Here is our target, a MafI family immunity protein from Mucilaginibacter myungsuensis: MSYVRNTKVVDDQIMRLLIAAEFLGVSGKEVDSFKEYLEYNETEIAFDFVVNRLYNNNIEISPDVYRLICNISGLLALSNSEYDFIRELIRDDNKIPEPVKLGITKLIGSLDQPRPTDMDL

And here is the 63-residue minibinder we started with: MEEAFRILELILRDFGMEDKVDEYREEMLEYVRSNPEPEEEAAREFLRILHRRLQKRERERRR

Predicted structure:
Amino acid sequence: MSYVRNTKVVDDQIMRLLIAAEFLGVSGKEVDSFKEYLEYNETEIAFDFVVNRLYNNNIEISPDVYRLICNISGLLALSNSEYDFIRELIRDDNKIPEPVKLGITKLIGSLDQPRPTDMDL
Amino acid sequence: MEEAFRILELILRDFGMEDKVDEYREEMLEYVRSNPEPEEEAAREFLRILHRRLQKRERERRR
Repeated sequence: MSYVRNTKVVDDQIMRLLIAAEFLGVSGKEVDSFKEYLEYNETEIAFDFVVNRLYNNNIEISPDVYRLICNISGLLALSNSEYDFIRELIRDDNKIPEPVKLGITKLIGSLDQPRPTDMDL
Repeated sequence: MEEAFRILELILRDFGMEDKVDEYREEMLEYVRSNPEPEEEAAREFLRILHRRLQKRERERRR
């Protein structure tokens, strides 16, 4: 039995979250530690650690980072309420420095980009 | 079970609880014995439950 499709997609999105978290202030040492869980296919544990580290270190996030967290939660079939606590950290886009906002948008925006060569069927 | 023991050590390391490894190893083995699922699946379920419990405790300490 193969779980390959969901594992590759969710691993990629968690890696993007880890990069964004490091950009926002989670130490590279901790990010490397959380990557070890992905090596053991414990993607949910890796995700949970980075989200809780953002919260426990009071690291403010953008709406885009919150959307990424919600997308990953959906891929893992977690309850929508599981990560409601992270909403306390969402900062309005007007209060986020523009270089930080642009960097995060590049990391996250490629996840939702529609392919112009595909026709809607 | 070797991967599950390693993951347990990683979880406890990331919570600063390396001194509790033997205690939680015994708890994991008891969970696996009482669970009808295959050993690896039961151990992974225990680890998911454990890390969520510890994360919730840490969030509550922040307040």

The site was largely helical, mixing the target's aromatic Y37, Y40, F49 and Y55 with its acidic E36, E42, E44, D48 and E82. The binder's first helix lay along target residues S33 to E42 and reached F49, while its third ran from E42 out toward Y55 and F85.

All the structures and binding effects you'll meet were computed, not measured. Each mutant was compared with the best design up to that point, the parent sequence.

## Mutant 1

With R6Y and H51D, predicted binding was far poorer. The binder's R6 had formed a salt bridge with the target's E36, and H51 had hydrogen-bonded to its D48. The mutant had no reliable pose, but losing a positive charge and adding a negative one plausibly suited this acidic surface badly.

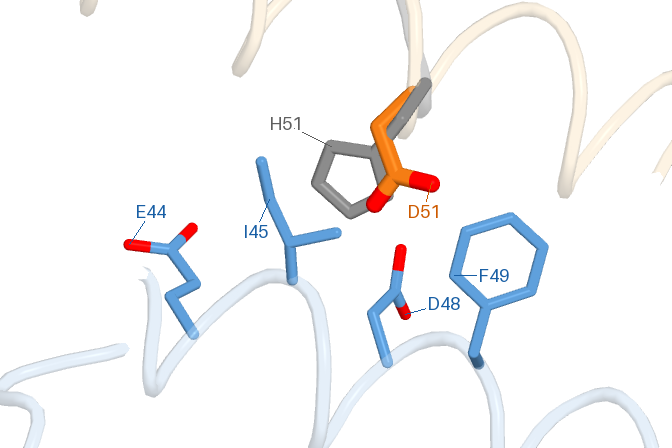
H51D laid onto the parent's pose near target E44, I45, D48 and F49, with old side chains gray, new ones orange and target residues blue. These views use one predicted model apiece and draw its polar contacts as dashes; some don't hold up in repeat predictions, and the text doesn't count them.

## Mutant 2

The I11V variant was predicted to associate about as readily as the parent sequence. Valine kept isoleucine's contacts with the target's Y37 and F49, so a slightly smaller branched side chain apparently sufficed.

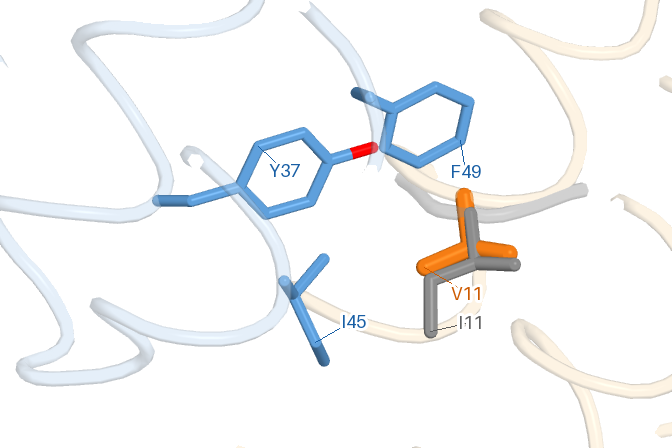
I11V beside target Y37, I45 and F49.

## Mutant 3

When the binder carried I7Y and L10W, its expected affinity fell sharply. I7 had rested against the target's Y40 and E42, and L10 against E36, Y37 and Y40. Two bulky rings may have crowded this face, though no trustworthy pose emerged to show it.

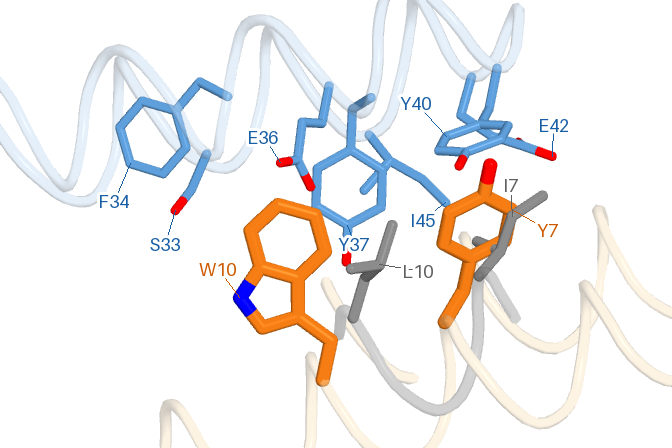
I7Y and L10W near target E36, Y37, Y40 and E42.

## Mutant 4

R63M brought essentially no change in predicted binding. Methionine gave up the arginine's hydrogen bond to the target's Y55 and its salt bridge to E88, suggesting that the binder's tail contributed little.

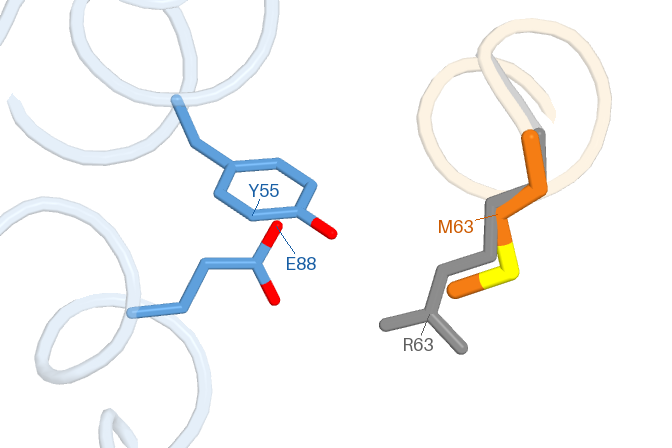
R63M with target Y55 and E88.

## Mutant 5

Once E3K, R13K, D14V and F15L were made, modelled binding was much weaker. The binder's K3 and L15 still touched the target's Y40 and F49, respectively. But K13 lost the arginine's links to target S33 and E36, and V14, now against F34 and F49, could not replace the aspartate's hydrogen bonds to S33 and Y37. Those polar losses were a plausible cause.

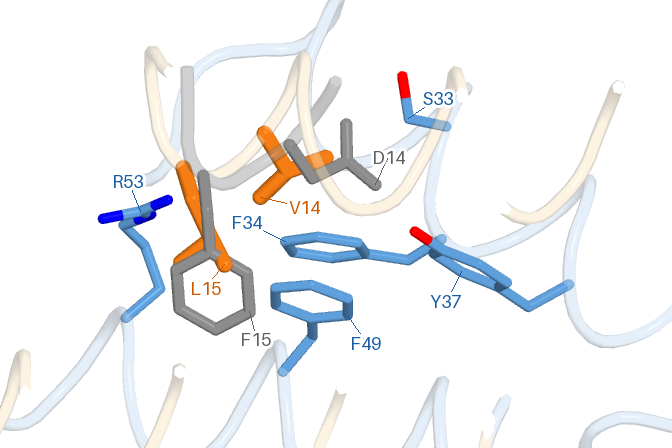
D14V and F15L among target S33, F34, Y37, F49 and R53.

## Mutant 6

The R62W variant associated about as well as the parent sequence in the model. Arginine had contacted the target's Y55, N56 and N58, whereas tryptophan found no lasting partner. Elsewhere, binder R48 gained a salt bridge to target E42 as I7 slipped off it. Again, the tail seemed forgiving.

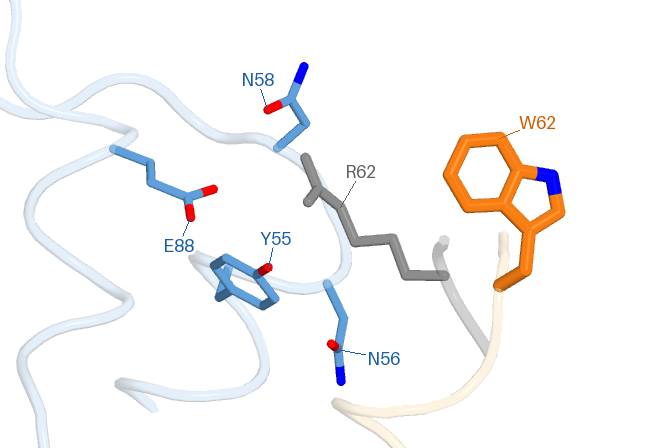
R62W near target Y55, N56 and N58.

## Mutant 7

With R13T and D14L in the binder, predicted affinity fell. T13 made no stable contact, while L14 spread across the target's E30, S33, F34, Y37 and F49. That broader packing apparently did not repay the lost polar links to S33, E36 and Y37, and binder L10 also loosened its hold.

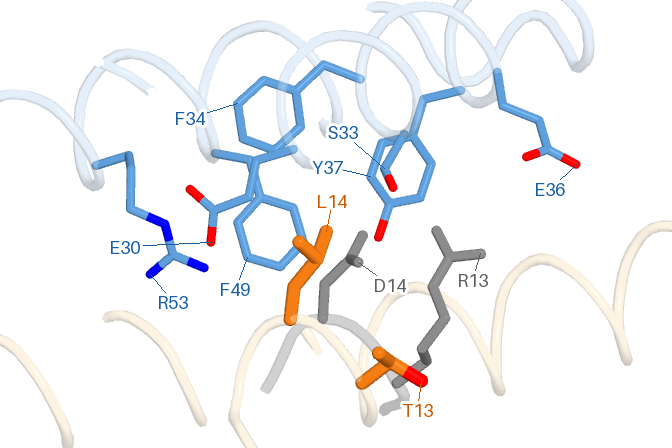
R13T and D14L near target S33, F34, E36, Y37 and F49.

## Mutant 8

L47I with R48Q left computed binding about where it was. The binder's position 47 only grazed the target's I45 either way. Q48 traded the arginine's packing on target E44 for a hydrogen bond to E42 and contact with I45, so a positive charge there seemed optional.

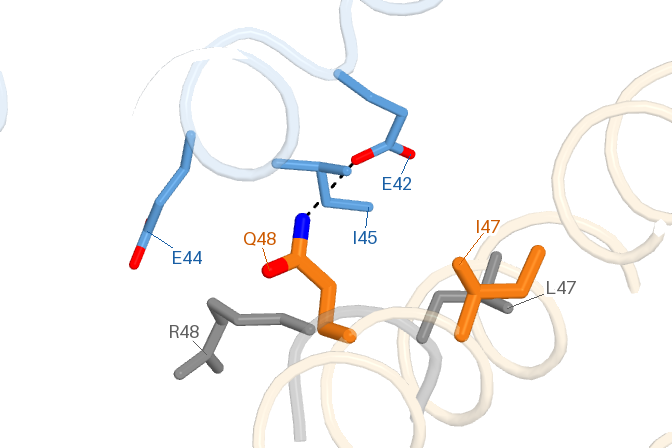
L47I and R48Q beside target E42, E44 and I45.

## Mutant 9

After I11V, D14T, L47A and R62H, expected binding was poorer. The binder's T14 kept a hydrogen bond to the target's Y37 but lost the one to S33. V11 left target F49, A47 lost touch with I45, and H62 retained only N56. Since valine alone had been tolerated, and position 62 had seemed forgiving, I would suspect D14T, though it was not tested alone.

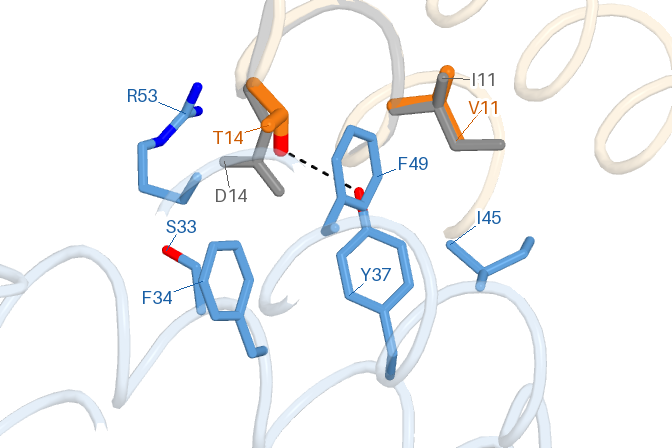
I11V and D14T near target S33, Y37, I45 and F49.

## Mutant 10

The variant with E3F, R6E, R13M and Q55F was predicted to associate far less readily, and had no dependable pose. The binder's E3 had touched the target's Y40, and Q55 its F49 and N52. Both arginines had paired with target E36, so removing them and placing a glutamate nearby may have turned attraction into repulsion.

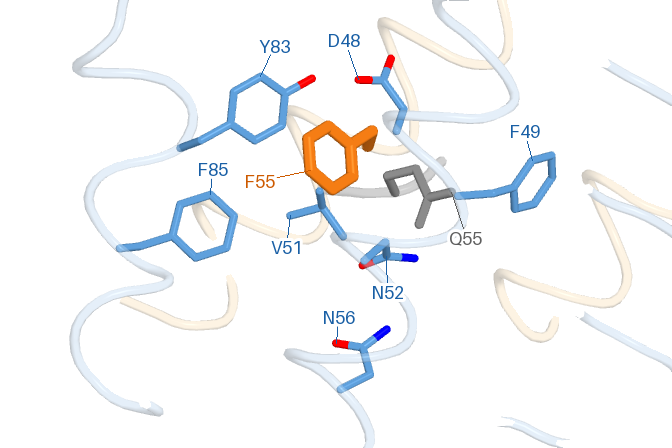
Q55F near target D48, F49, N52 and N56.

## Mutant 11

When the binder carried I49M, R52K, R62K and R63Q, its predicted affinity rose. K52 kept the arginine's salt bridges to the target's E44 and E82 and added one to D48. M49 stayed off the interface, K62 lost a hydrogen bond to target Y55, and Q63 let go of E88. Lysine's fit among the acids may have helped, though the credit belonged to the set. All four mutations entered the parent sequence.

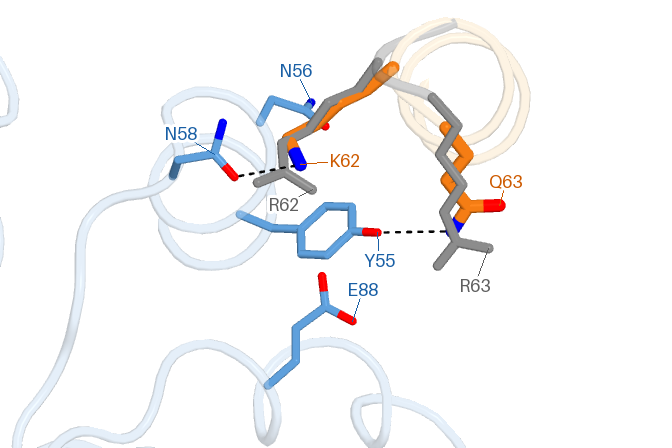
R62K and R63Q with target Y55, N56, N58 and E88.

## Mutant 12

L10K with H51A gave a better predicted binder. Leucine had packed against the target's E36, Y37 and Y40. Lysine left Y40 but kept the other two, adding a salt bridge to E36 and hydrogen bonds to S33, where binder R13 lost its own. A51 gave up the histidine's contacts with target D48 and F49, retaining I45. Lysine's greasy stem and charged tip seemed to suit this mixed patch, although the two mutations were not separated. Both were carried forward.

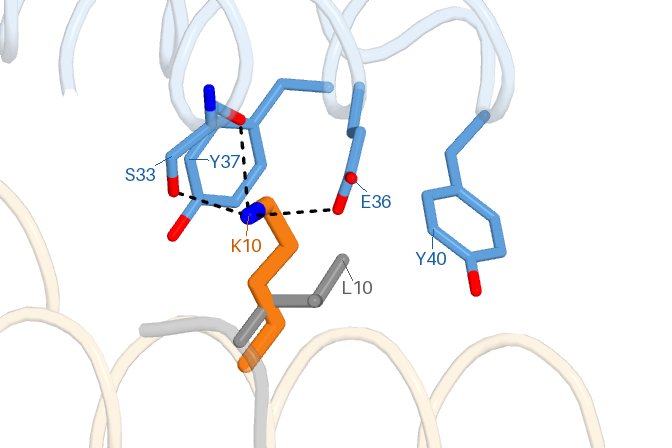
L10K beside target S33, E36, Y37 and Y40.

## Mutant 13

With I11W, E40Y, R48M and K62S, modelled binding was far poorer, and no convincing pose remained. In the parent sequence, I11 sat against the target's Y37, R48 paired with E42, K62 touched N56, and the binder's E40 had no regular partner. Tryptophan may have been too large for position 11.

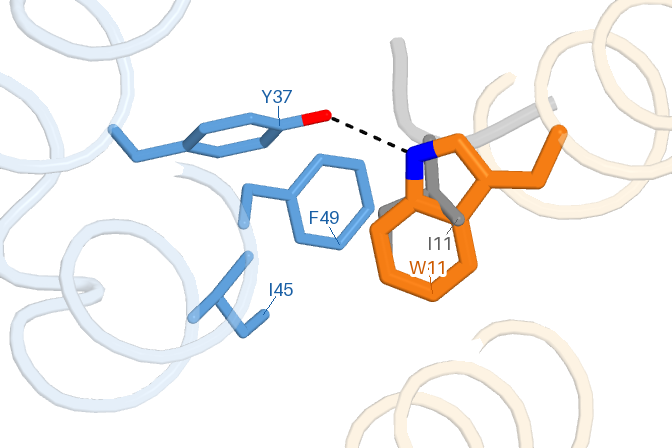
I11W near target Y37, I45 and F49.

## Mutant 14

The variant with E3R, I11F, R59I and K62E was also expected to associate much less readily, with its pose unresolved. It again put a ring where binder I11 had met the target's Y37. It also removed R59, which had hydrogen-bonded to target N52 and lain against Y55 and F85. Either could have mattered, as could the two charge reversals.

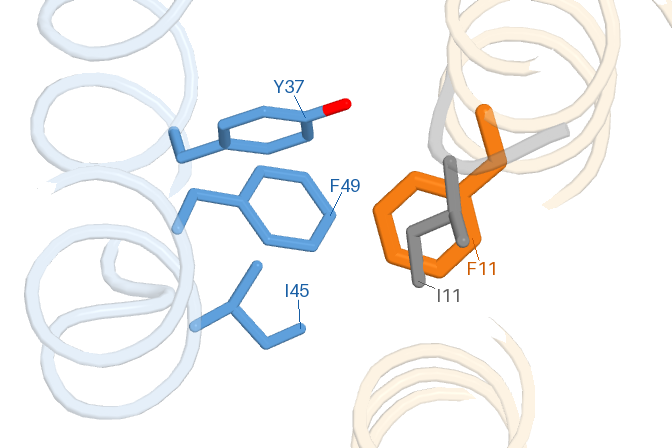
I11F near target Y37, I45 and F49.

## Mutant 15

When the binder took on K10L, A51H, K52R and E58L, computed affinity dropped. Three of these restored starting residues. L10 surrendered the lysine's polar links to the target's S33 and E36, and R52 lacked the hydrogen bond that K52 had by then made to Y83. H51 regained target D48, L58 packed against N56, and binder R13 returned to S33 and E36, but apparently these did not compensate. This supported the earlier mutations as a group.

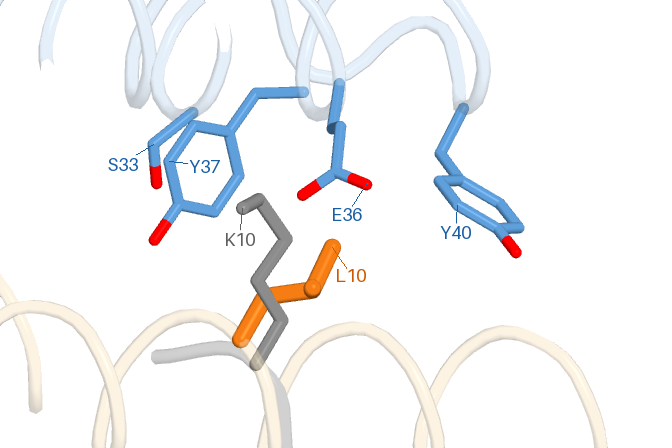
K10L beside target S33, E36, Y37 and Y40.

## Mutant 16

Q55N gave a better predicted binder. Asparagine kept the glutamine's packing against the target's F49 and N52 and added a hydrogen bond to D48. The shorter side chain presumably placed its amide better, and this time the gain belonged to a single mutation. It was kept.

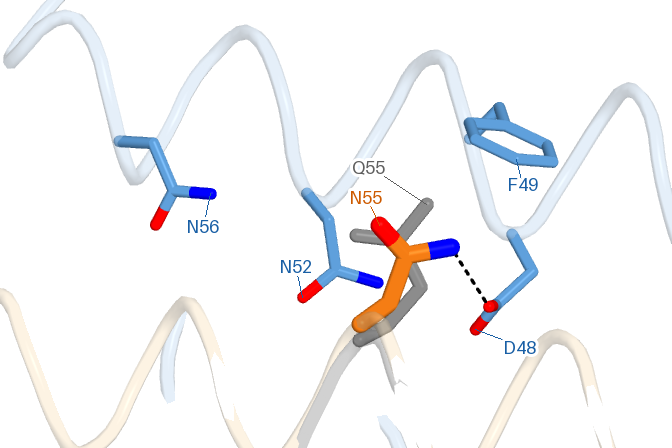
Q55N among target D48, F49, N52 and N56.

## What the target wants

That last mutant was the best overall, with a confidently modelled interface and far better predicted binding than the start. It carried L10K, I49M, H51A, R52K, Q55N, R62K and R63Q: MEEAFRILEKILRDFGMEDKVDEYREEMLEYVRSNPEPEEEAAREFLRMLAKRLNKRERERKQ

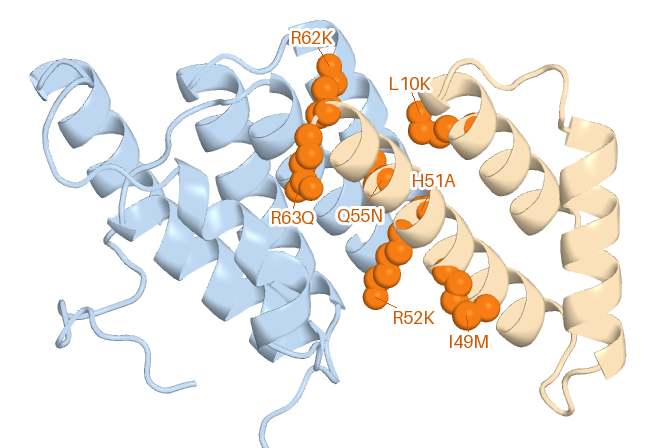
The final complex, with the target pale blue, the binder pale orange and side chains that differ from the start as orange spheres.

So what did the predictions favor? On the binder's first helix, they favored lysine at 10 for the target's S33 and E36, and aspartate at 14 for S33 and Y37. Compact hydrophobic residues at binder positions 7 and 11 met target Y40 and Y37, with F15 against F49.

On the third helix, they favored lysine at 52 between the target's E44 and E82, and a short amide at 55 for D48, with alanine sufficient at 51. Binder R44 held target E42, and R59 held N52, Y55 and F85, though neither was tested alone. The binder's positions 47, 48, 62 and 63 tolerated change.

The predictions argued against large rings at binder positions 7, 10 and 11, replacing D14, and adding acids opposite the target's E36 or D48. Those warnings all came from combined mutations, so hold them more loosely than the case for asparagine at 55.